The target was the Thioredoxin-like fold domain-containing protein from Chloroflexota, possibly one domain of it: MTIIFSENLCCYSCLEFEMKSVKLFVCSGCSECEAAITFMEMWQQTHPNCDTQIVSIFDDPREVVILGIKSTPALVIDDELIGQELSVEALDRHLKQVFDIAT
The starting binder was a nanobody, numbered here, like the target, sequentially along its chain: QVQLQESGGGLVQAGGSLRLSCAASRSLGIKTMTNWYRQPPGMQRELVATIQRDGRTSYADSVKGRFTISRDRARNTVYLQMNSLKPEDTGVYYCNAMDFSWGSTRFDIYWGQGTQVTVSS

Predicted structure:
Amino acid sequence: MTIIFSENLCCYSCLEFEMKSVKLFVCSGCSECEAAITFMEMWQQTHPNCDTQIVSIFDDPREVVILGIKSTPALVIDDELIGQELSVEALDRHLKQVFDIAT
Amino acid sequence: QVQLQESGGGLVQAGGSLRLSCAASRSLGIKTMTNWYRQPPGMQRELVATIQRDGRTSYADSVKGRFTISRDRARNTVYLQMNSLKPEDTGVYYCNAMDFSWGSTRFDIYWGQGTQVTVSS
């Protein structure tokens, strides 16, 4: 049995072992979202135990409207809007805050 | 400020048809995506149909083949043609517009007041 205590935040931050849902809402085809998409793709690779999705606002408008998303990139964790109109730096900061990661 | 007004709701027998209209108080521009939602009694509001900025359409599985969304830009109106209606289509139907004219990543959201659709068996 291998216990991993390092940077795998989704497993460590869930004291009850509940997997968190991480969604990045984007305007597909928009250059403003490209850096955020790249960042979240790297996040997926380094956090395989998170349920991470990149969602186009054009393909699933239901959540966009319900959550009150009015700008992209928008970060949603466990169906809570964490921030919108995010730079990569703000996206990184929010993820570190939610998952309690040291810089 | 944009106002959306739904009309065309009412009482209809199962198997019947209704056409809903969603009229905007002014032109919303070519960068507007319009949705129809419905709220069945005692349930959450659910997406029914979408017409994208470029005119592509999509539908919930429960209404595919029976409902058609269309847009008349000259009249600032979006329609929902509902055919072969079933009692489970009963609910308040809302139109919703997402206007991307401010920028590529920022959008305004507008809601109508809703129109009641009741399908009796």
């Amino acid at each position: 049995m291998t216990i991993i205590f390092s940077e795998n935040l989704c497993c460590y931050s869930c004291l009850e072992f509940e997997m968190k849902s991480v969604k990045l809402f984007v305007c597909s085809g928009c250059s403003e979202c490209e850096a955020a998409i790249t960042f979240m793709e790297m996040w997926q690779q380094t956090h395989p135990n998170c349920d991470t999705q990149i969602v186009s606002i054009f393909d699933d408008p239901r959540e966009v409207v319900i959550l009150g998303i009015k700008s992209t990139p928008a970060l949603v964790i466990d169906d809570e809007l964490i921030g919108q109109e995010l730079s990569v730096e703000a996206l990184d900061r929010h993820l570190k805050q939610v998952f309690d990661i040291a810089t | 400020q944009v106002q959306l007004q739904e009309s065309g709701g009412g009482l209809v027998q199962a198997g019947g048809s209704l056409r809903l209209s969603c009229a905007a108080s002014r032109s919303l521009g070519i960068k507007t995506m319009t949705n129809w939602y419905r709220q069945p009694p005692g349930m959450q509001r659910e997406l029914v149909a979408t017409i994208q900025r470029d005119g592509r359409t999509s539908y919930a599985d429960s209404v595919k083949g029976r409902f058609t969304i269309s847009r008349d830009r000259a009249r600032n109106t979006v329609y929902l043609q509902m055919n072969s209606l079933k009692p489970e289509d009963t609910g308040v139907y809302y139109c919703n517009a997402m206007d991307f004219s401010w920028g590529s990543t920022r959008f305004d959201i507008y809601w109508g007041q809703g129109t009641q659709v009741t399908v009796s068996s």
Every structure and every ranking below was computed by a predictive model; nothing was measured in the lab.

The first variant, built on the starting design as the current lead, carried two neighboring mutations in CDR3: arginine 106 to tyrosine and phenylalanine 107 to valine. Arg106 lay against the target's Ser71 and formed a salt bridge with its Glu85. Phe107 filled a greasy patch made by the target's Ile57, Val64 and Ile69, touched Lys70 and Ser71, and shared a backbone-to-backbone hydrogen bond with Lys70. The variant was a poorer predicted binder, so the starting design remained the lead. The model could not place either new side chain with confidence. Tyrosine has no positive charge with which to answer Glu85, and valine is much smaller than phenylalanine; either change may have cost something.

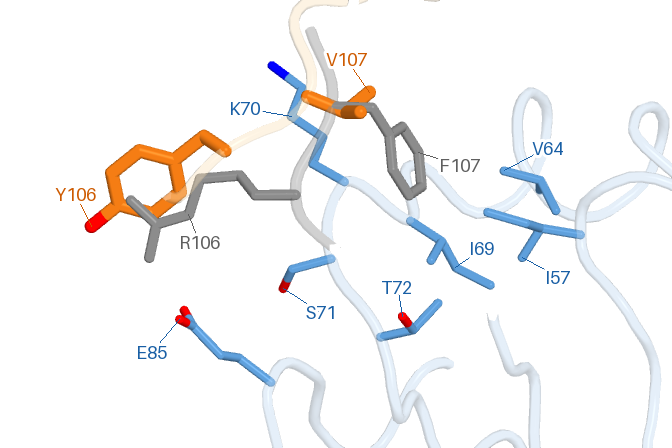
Arginine 106 to tyrosine and phenylalanine 107 to valine, laid onto the earlier design's pose, with old side chains in gray, new ones in orange and target residues including Ile57, Val64, Lys70 and Glu85 in blue. Dashes in these pictures mark polar contacts in a single prediction; the description keeps to bonds found in a majority of the models.

The next variant paired glutamine 52 to lysine, in CDR2, with phenylalanine 107 to leucine, in CDR3. The Gln52 side chain made a hydrogen bond to the backbone of the target's Phe58, while Phe107 held the greasy patch described above. Leucine is greasy too, but smaller and without the aromatic ring. This pair also made a poorer predicted binder than the current lead, which stayed unchanged. Neither new residue was positioned reliably, so the contacts could not show which mutation was responsible.

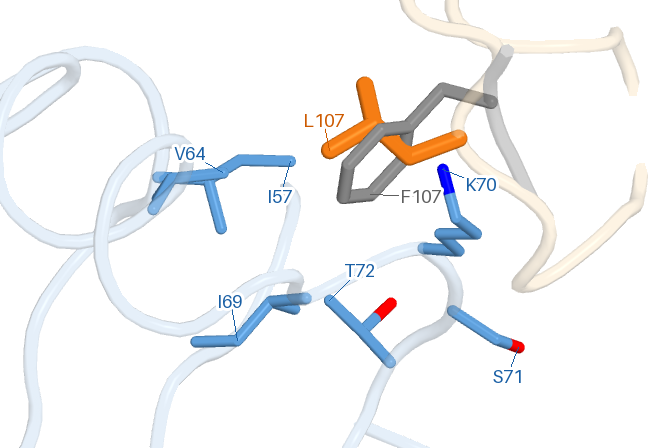
Phenylalanine 107 to leucine, with target residues including Ile57, Val64, Ile69 and Lys70.

Leucine at 107 was then tried with a different partner, threonine 32 to serine in CDR1. Thr32 had no steady contact with the target, and serine is a slightly smaller residue that keeps the hydroxyl group. This variant was a far better predicted binder than the starting design and became the current lead. Leu107 kept the backbone pairing with the target's Lys70 and rested against that residue, while Ser32 made only a faint contact with Phe58. Elsewhere, Lys31 and Phe100 of the binder gained contact with the target's Cys27, and Met98 reached Pro61, although Arg106 lost its salt bridge with Glu85. Since leucine 107 was common to this variant and the previous one, the difference between them lay in the partners: lysine 52 may have hurt, serine 32 may have helped, or both.

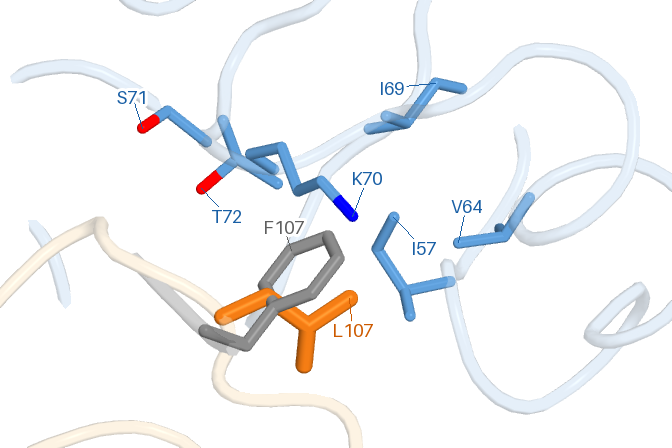
Phenylalanine 107 to leucine, with target residues including Ile57, Val64, Lys70 and Thr72.

Working from that lead, the next variant combined serine 32 to glycine in CDR1 with arginine 56 to serine in CDR2. Ser32 offered the target's Phe58 very little, but Arg56 formed a salt bridge with Asp59 on a target helix. The result was a much poorer predicted binder, and the lead was kept. Neither replacement settled into a trustworthy position. Serine is uncharged and cannot form a salt bridge with Asp59, which may be part of the reason, though glycine 32 was changed at the same time.

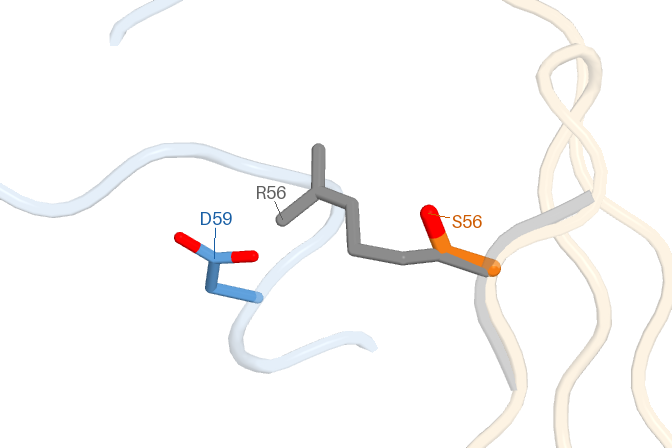
Arginine 56 to serine, laid onto the earlier design's pose, with the target's Asp59.

Two positions near the target's Pro61 were changed next: asparagine 35 to tyrosine in CDR1 and threonine 50 to isoleucine in CDR2. Both original residues made only slight contact with Pro61, and both replacements were larger. Compared with the current lead, this was a much poorer predicted binder, and it was not carried forward. The model gave no dependable placement for Tyr35 or Ile50. The added bulk may have been hard to fit, but the pair cannot say at which position.

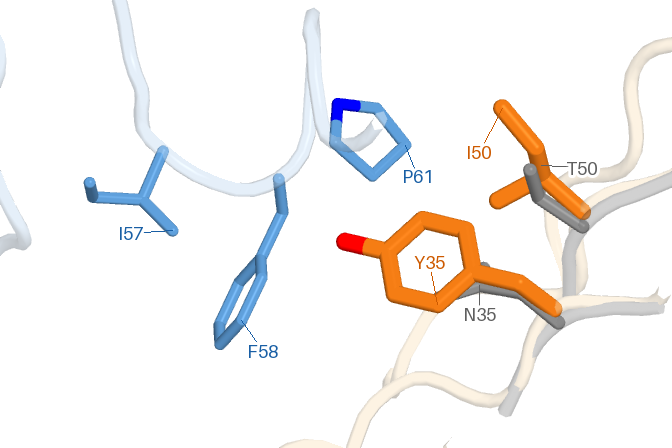
Asparagine 35 to tyrosine and threonine 50 to isoleucine, laid onto the earlier design's pose, with the target's Ile57, Phe58 and Pro61.

Arginine 56 to lysine, in CDR2, was then joined with methionine 98 to tryptophan, in CDR3. Lysine keeps the positive charge that Arg56 used against the target's Asp59. Met98 lay against Pro61 and Val64, where tryptophan offers a much larger, aromatic surface. Again the variant was a much poorer predicted binder, leaving the lead in place. Yet Lys56 preserved the salt bridge, and Trp98 touched Ile57 and Phe58 as well as Pro61 and Val64. The one listed loss was contact between the binder's Phe100 and the target's Thr72. Tryptophan's size may have disturbed its surroundings, but the contacts do not account for so large a drop.

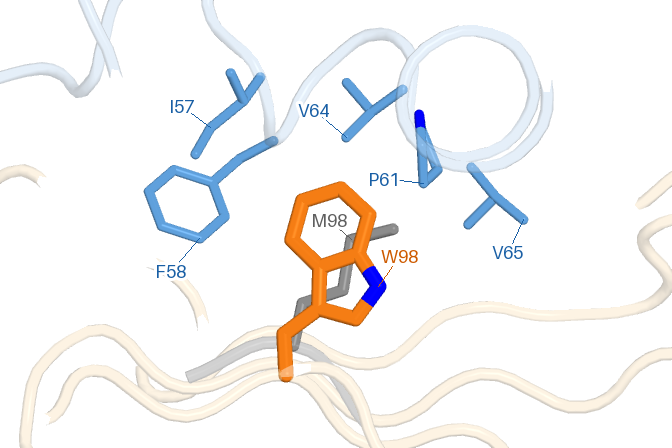
Methionine 98 to tryptophan, with target residues including Ile57, Phe58, Pro61 and Val64.

The following variant returned to CDR3 with threonine 105 to tyrosine and leucine 107 to aspartate. Thr105 made a backbone-to-backbone hydrogen bond with the target's Thr72, and Leu107 did the same with Lys70 while also resting against it. This, too, proved a much poorer predicted binder than the lead, which did not change. Both new side chains were left without a reliable position. Aspartate is charged and could not replace leucine's greasy surface, a plausible cause, though tyrosine 105 was not tested separately here.

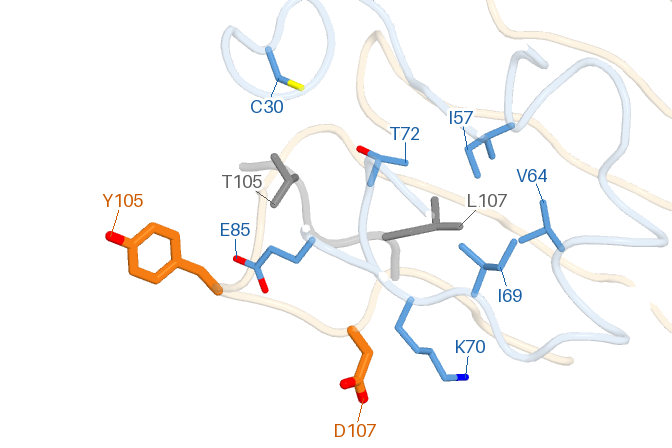
Threonine 105 to tyrosine and leucine 107 to aspartate, laid onto the earlier design's pose, with target residues including Cys30, Ile57, Lys70 and Thr72.

Methionine 33 to isoleucine, in CDR1, came together with threonine 105 to proline, in CDR3. Met33 lay against the target's Phe58 and Pro61, and isoleucine is similarly greasy but branched. Thr105 still supplied the backbone pairing with Thr72. Set against the current lead, the double mutant was a much poorer predicted binder and was dropped. The model could not settle either residue. Proline restricts the backbone, which may have disturbed the pairing with Thr72, but isoleucine 33 cannot be cleared of blame.

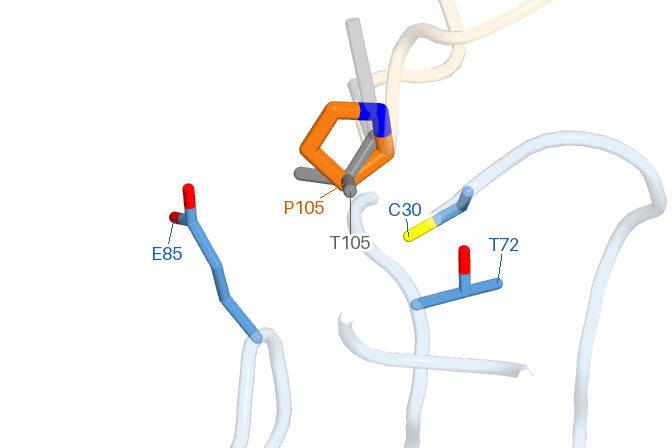
Threonine 105 to proline, with the target's Cys30, Thr72 and Glu85.

The next pair was threonine 50 to valine in CDR2 and threonine 105 to asparagine in CDR3. Thr50 made a slight contact with the target's Pro61, which the greasier valine might strengthen, and asparagine would bring a larger polar side chain to Thr72. Much poorer was the verdict on this predicted binder, and the lead stood. On paper it had gained contacts: Val50 rested against Pro61, and Asn105 touched Cys30 and Glu85, kept the backbone pairing with Thr72 and added a side-chain hydrogen bond to that residue's backbone. Lys31 also gained a hydrogen bond to Ser28 but left Cys27, and Phe100 lost Thr72. These exchanges do not explain the size of the fall.

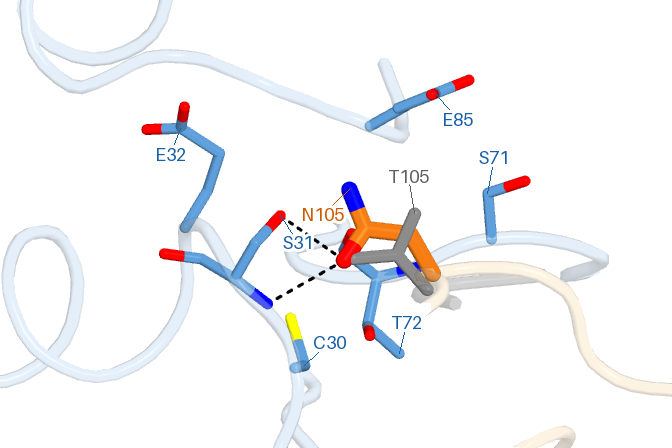
Threonine 105 to asparagine, with target residues including Cys30, Glu32, Thr72 and Glu85.

Two arginines were replaced in the next variant: arginine 56 to isoleucine in CDR2 and arginine 106 to threonine in CDR3. Arg56 formed the salt bridge with the target's Asp59, whereas Arg106 now made only faint contact with Lys70 and Ser71. The variant was a poorer predicted binder, though its drop was not among the largest, and the lead was retained. Ile56 had no steady contact with the target, and Thr106 touched Lys70 and Ser71 as faintly as arginine had. Lys31 gained Phe58 and Phe100 gained Ile57, but Phe100 lost Thr72 and Thr105 lost its backbone pairing with Thr72. Isoleucine has no charge to pair with Asp59, which probably contributed.

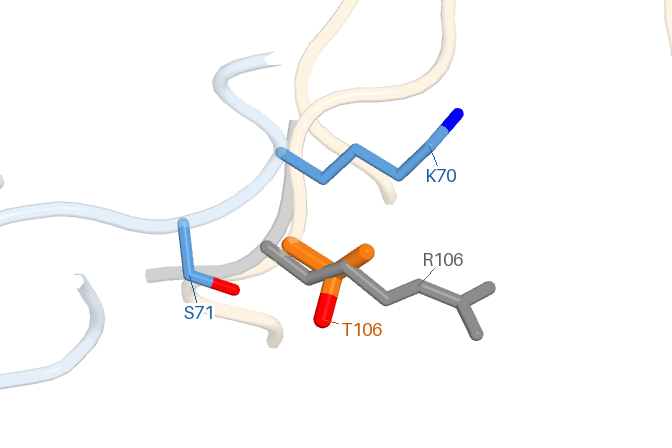
Arginine 106 to threonine, with the target's Lys70 and Ser71.

Methionine 33 to threonine, in CDR1, was next combined with leucine 107 to isoleucine, in CDR3. Met33 covered the target's Phe58 and Pro61; Leu107 touched Lys70 and held its backbone pairing there. Beside the current lead, this was a much poorer predicted binder, so neither mutation was kept. No dependable contacts emerged for either new residue. Threonine is smaller and more polar than methionine, and so probably a weaker match for Phe58 and Pro61, but the effect of isoleucine 107 was not separated from it.

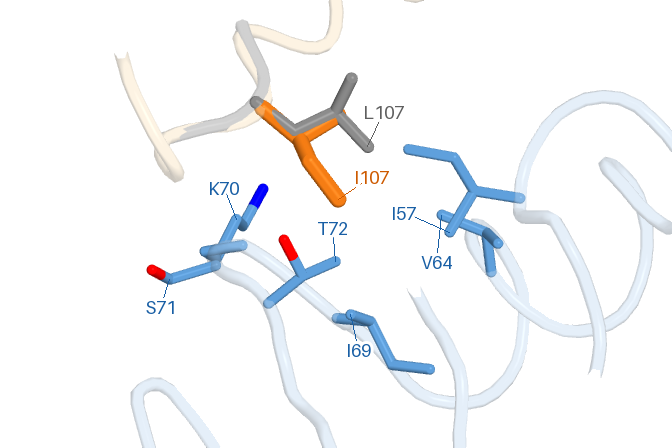
Leucine 107 to isoleucine, with target residues including Ile57, Val64, Ile69 and Lys70.

The next variant enlarged two side chains: serine 32 to glutamine in CDR1 and leucine 107 to tyrosine in CDR3. Ser32 made its faint contact with the target's Phe58, and Leu107 kept its place at Lys70. The outcome was a much poorer predicted binder, and the lead carried on unchanged. Neither Gln32 nor Tyr107 was placed with any certainty. The starting design had held an aromatic phenylalanine at 107, so a ring there is not an obvious fault, and the contacts offer no clear explanation.

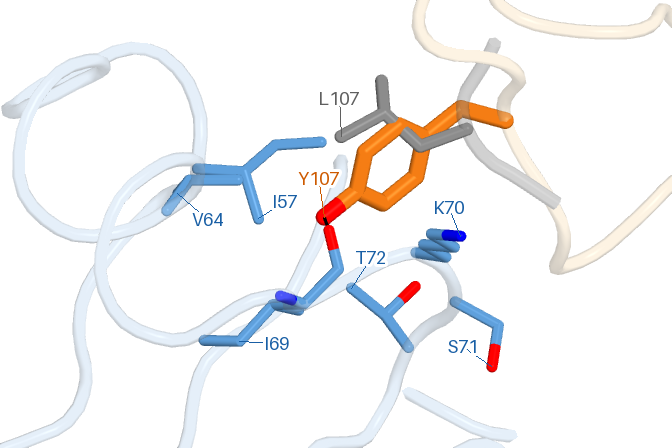
Leucine 107 to tyrosine, with target residues including Ile57, Val64, Ile69 and Lys70.

Leucine 107 to aspartate was tried again, this time beside asparagine 35 to threonine in CDR1. Asn35 made slight contact with the target's Pro61, while Leu107 supplied its greasy side chain and backbone pairing at Lys70. Once more the variant was a much poorer predicted binder than the lead, which remained in place. The model found no reliable arrangement for either residue. As before, aspartate's charge seems a poor substitute for leucine's greasy surface, although both tests of it included another mutation.

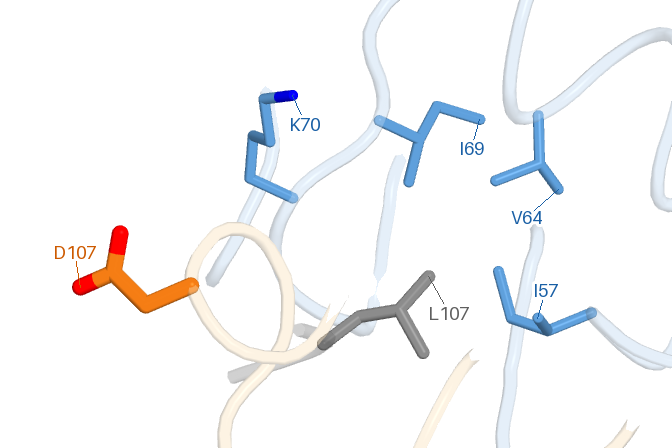
Leucine 107 to aspartate, laid onto the earlier design's pose, with the target's Ile57, Val64, Ile69 and Lys70.

Attention then moved to the target's Cys27 loop, with lysine 31 to aspartate in CDR1 and phenylalanine 100 to isoleucine in CDR3. Lys31 rested against Cys27 and made a side-chain hydrogen bond to the backbone of Ser28. Phe100 touched Cys27, Phe58 and Thr72. The double mutant was a poorer predicted binder, and the lead was not replaced. Asp31 touched Phe58 instead of the loop, while Ile100 kept Cys27 and Phe58, gained Ile57 and lost Thr72. Aspartate is shorter than lysine and opposite in charge, which may explain the lost loop contacts.

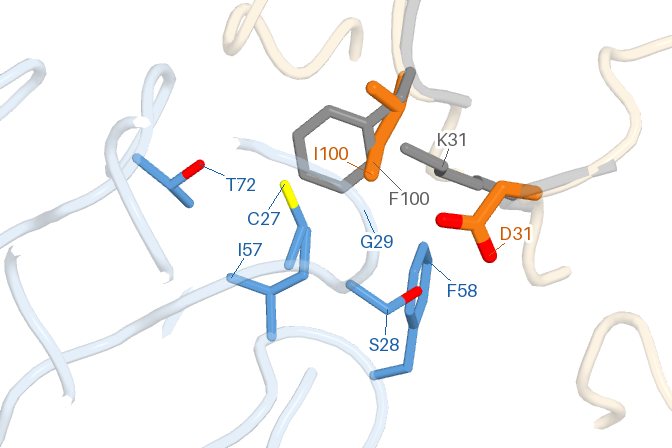
Lysine 31 to aspartate and phenylalanine 100 to isoleucine, with target residues including Cys27, Ser28, Phe58 and Thr72.

Serine 32 to arginine, in CDR1, was paired with phenylalanine 100 to histidine, in CDR3. Ser32 still did little beyond brushing the target's Phe58, and Phe100 bridged Cys27, Phe58 and Thr72. Measured against the lead, this was a poorer predicted binder and went no further. Arg32 found no steady contact. His100 touched Cys27, Ser28 and Phe58 and made a side-chain hydrogen bond to the backbone of Ser28, but no longer reached Thr72. Tyr37, Trp102 and the Thr105 backbone gained contacts with Val65, Gly29 and Thr72 respectively, while Lys31 lost Cys27. Histidine is smaller and more polar than phenylalanine, which may have weakened the packing.

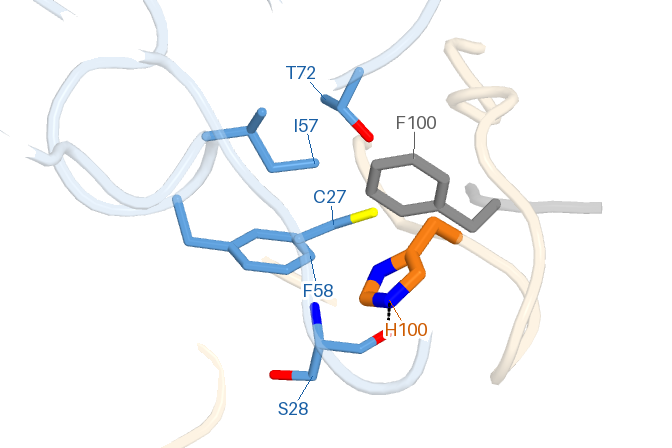
Phenylalanine 100 to histidine, with target residues including Cys27, Ser28, Phe58 and Thr72.

Lysine 31 to proline, in CDR1, was then tested with glutamine 52 to lysine, in CDR2. Lys31 served the target's Cys27 and the backbone of Ser28, and Gln52 now lay against Phe58. The pair made a much poorer predicted binder, and the lead was kept. Neither replacement could be placed confidently. Proline lacks lysine's long, charged side chain and could not reproduce its hydrogen bond to Ser28, a likely part of the loss. Lysine 52 had now appeared in two poorer variants, each time with company.

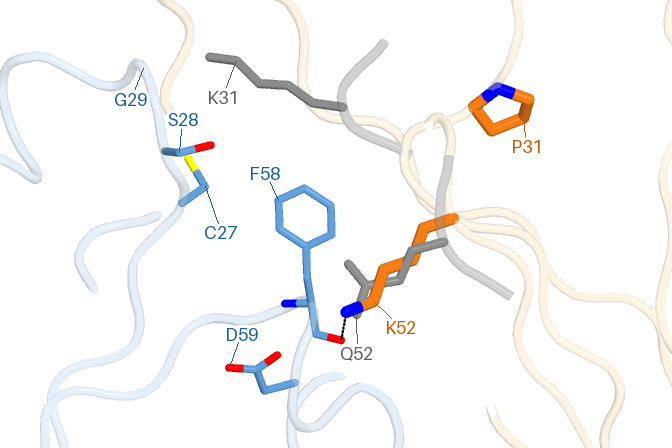
Lysine 31 to proline and glutamine 52 to lysine, with target residues including Cys27, Ser28, Phe58 and Asp59.

Another CDR3 pair followed: phenylalanine 100 to tyrosine and threonine 105 to tyrosine. Phe100 touched the target's Cys27, Phe58 and Thr72, and Thr105 contributed its backbone pairing with Thr72. This variant was a better predicted binder than the current lead and replaced it. Tyr100 rested against Cys27, Ile57 and Thr72 and formed a hydrogen bond to Thr72. Tyr105 kept the backbone pairing, lay against Cys30 and Glu32, and gained a hydrogen bond to Ser31. Lys31 and Met98 also gained Phe58, and Ile109 gained Val65. Tyrosine offers both an aromatic ring and a polar hydroxyl, which may suit this mixed surface, but the two mutations were not separated.

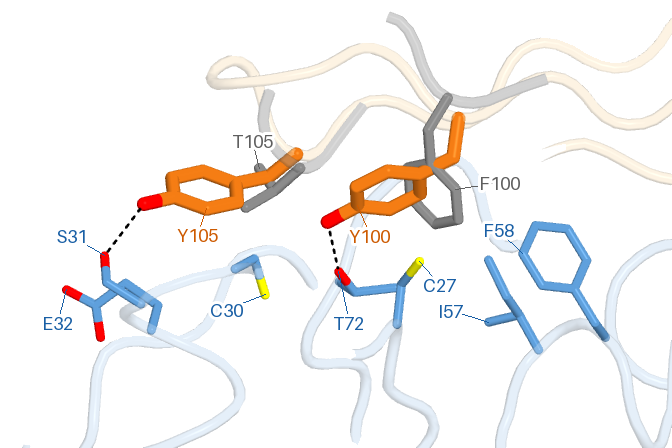
Phenylalanine 100 to tyrosine and threonine 105 to tyrosine, with target residues including Cys27, Ser31, Glu32 and Thr72.

That variant was the overall best, a far better predicted binder than the starting design, with its interface modelled at moderate confidence: QVQLQESGGGLVQAGGSLRLSCAASRSLGIKSMTNWYRQPPGMQRELVATIQRDGRTSYADSVKGRFTISRDRARNTVYLQMNSLKPEDTGVYYCNAMDYSWGSYRLDIYWGQGTQVTVSS

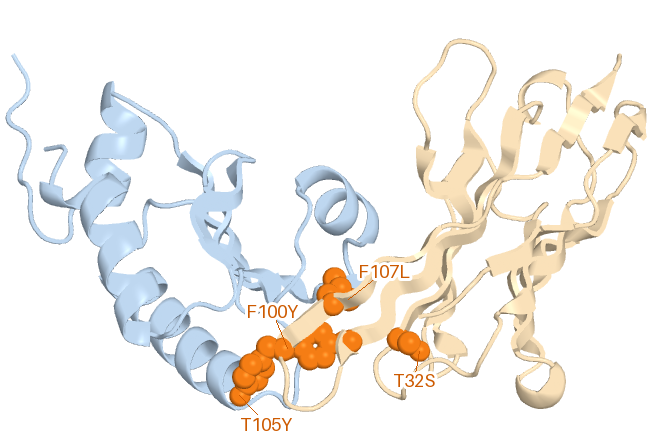
The whole final complex, with the target in pale blue, the binder in pale orange and the side chains that differ from the start as orange spheres.

The predictions favored a binder that covers the target's greasy helix surface and reaches into its neighboring loops. Met33 and Met98 serve Phe58 and Pro61, with Met98 also touching Val64. These positions favored flexible, greasy side chains; isoleucine or threonine at 33 and tryptophan at 98 all appeared in much poorer variants, always with a partner. Ile109 and Trp111 add greasy contact at Val65.

Position 100 favored an aromatic side chain, with tyrosine in the best design and isoleucine and histidine in poorer ones. Tyrosine at 105 reached Cys30, Ser31 and Glu32 while keeping the backbone pairing with Thr72. Its earlier failure beside aspartate 107 suggests that aspartate was the greater problem there. Leucine suited position 107 in both successive leads, whereas aspartate is best avoided; valine, isoleucine and tyrosine also fared poorly, but never alone.

Lysine at 31 is worth keeping for Cys27, Phe58 and the backbone of Ser28, and glutamine at 52 for Phe58. Position 32 favored small serine, though it touches little. Arginine at 56 is a cautious choice: its replacements all fared worse in pairs, but lysine preserved the salt bridge with Asp59, and that bridge is not among the main contacts of the final design. Finally, added contacts alone are a weak guide, since tryptophan 98 and asparagine 105 both gained them in variants that were much poorer predicted binders.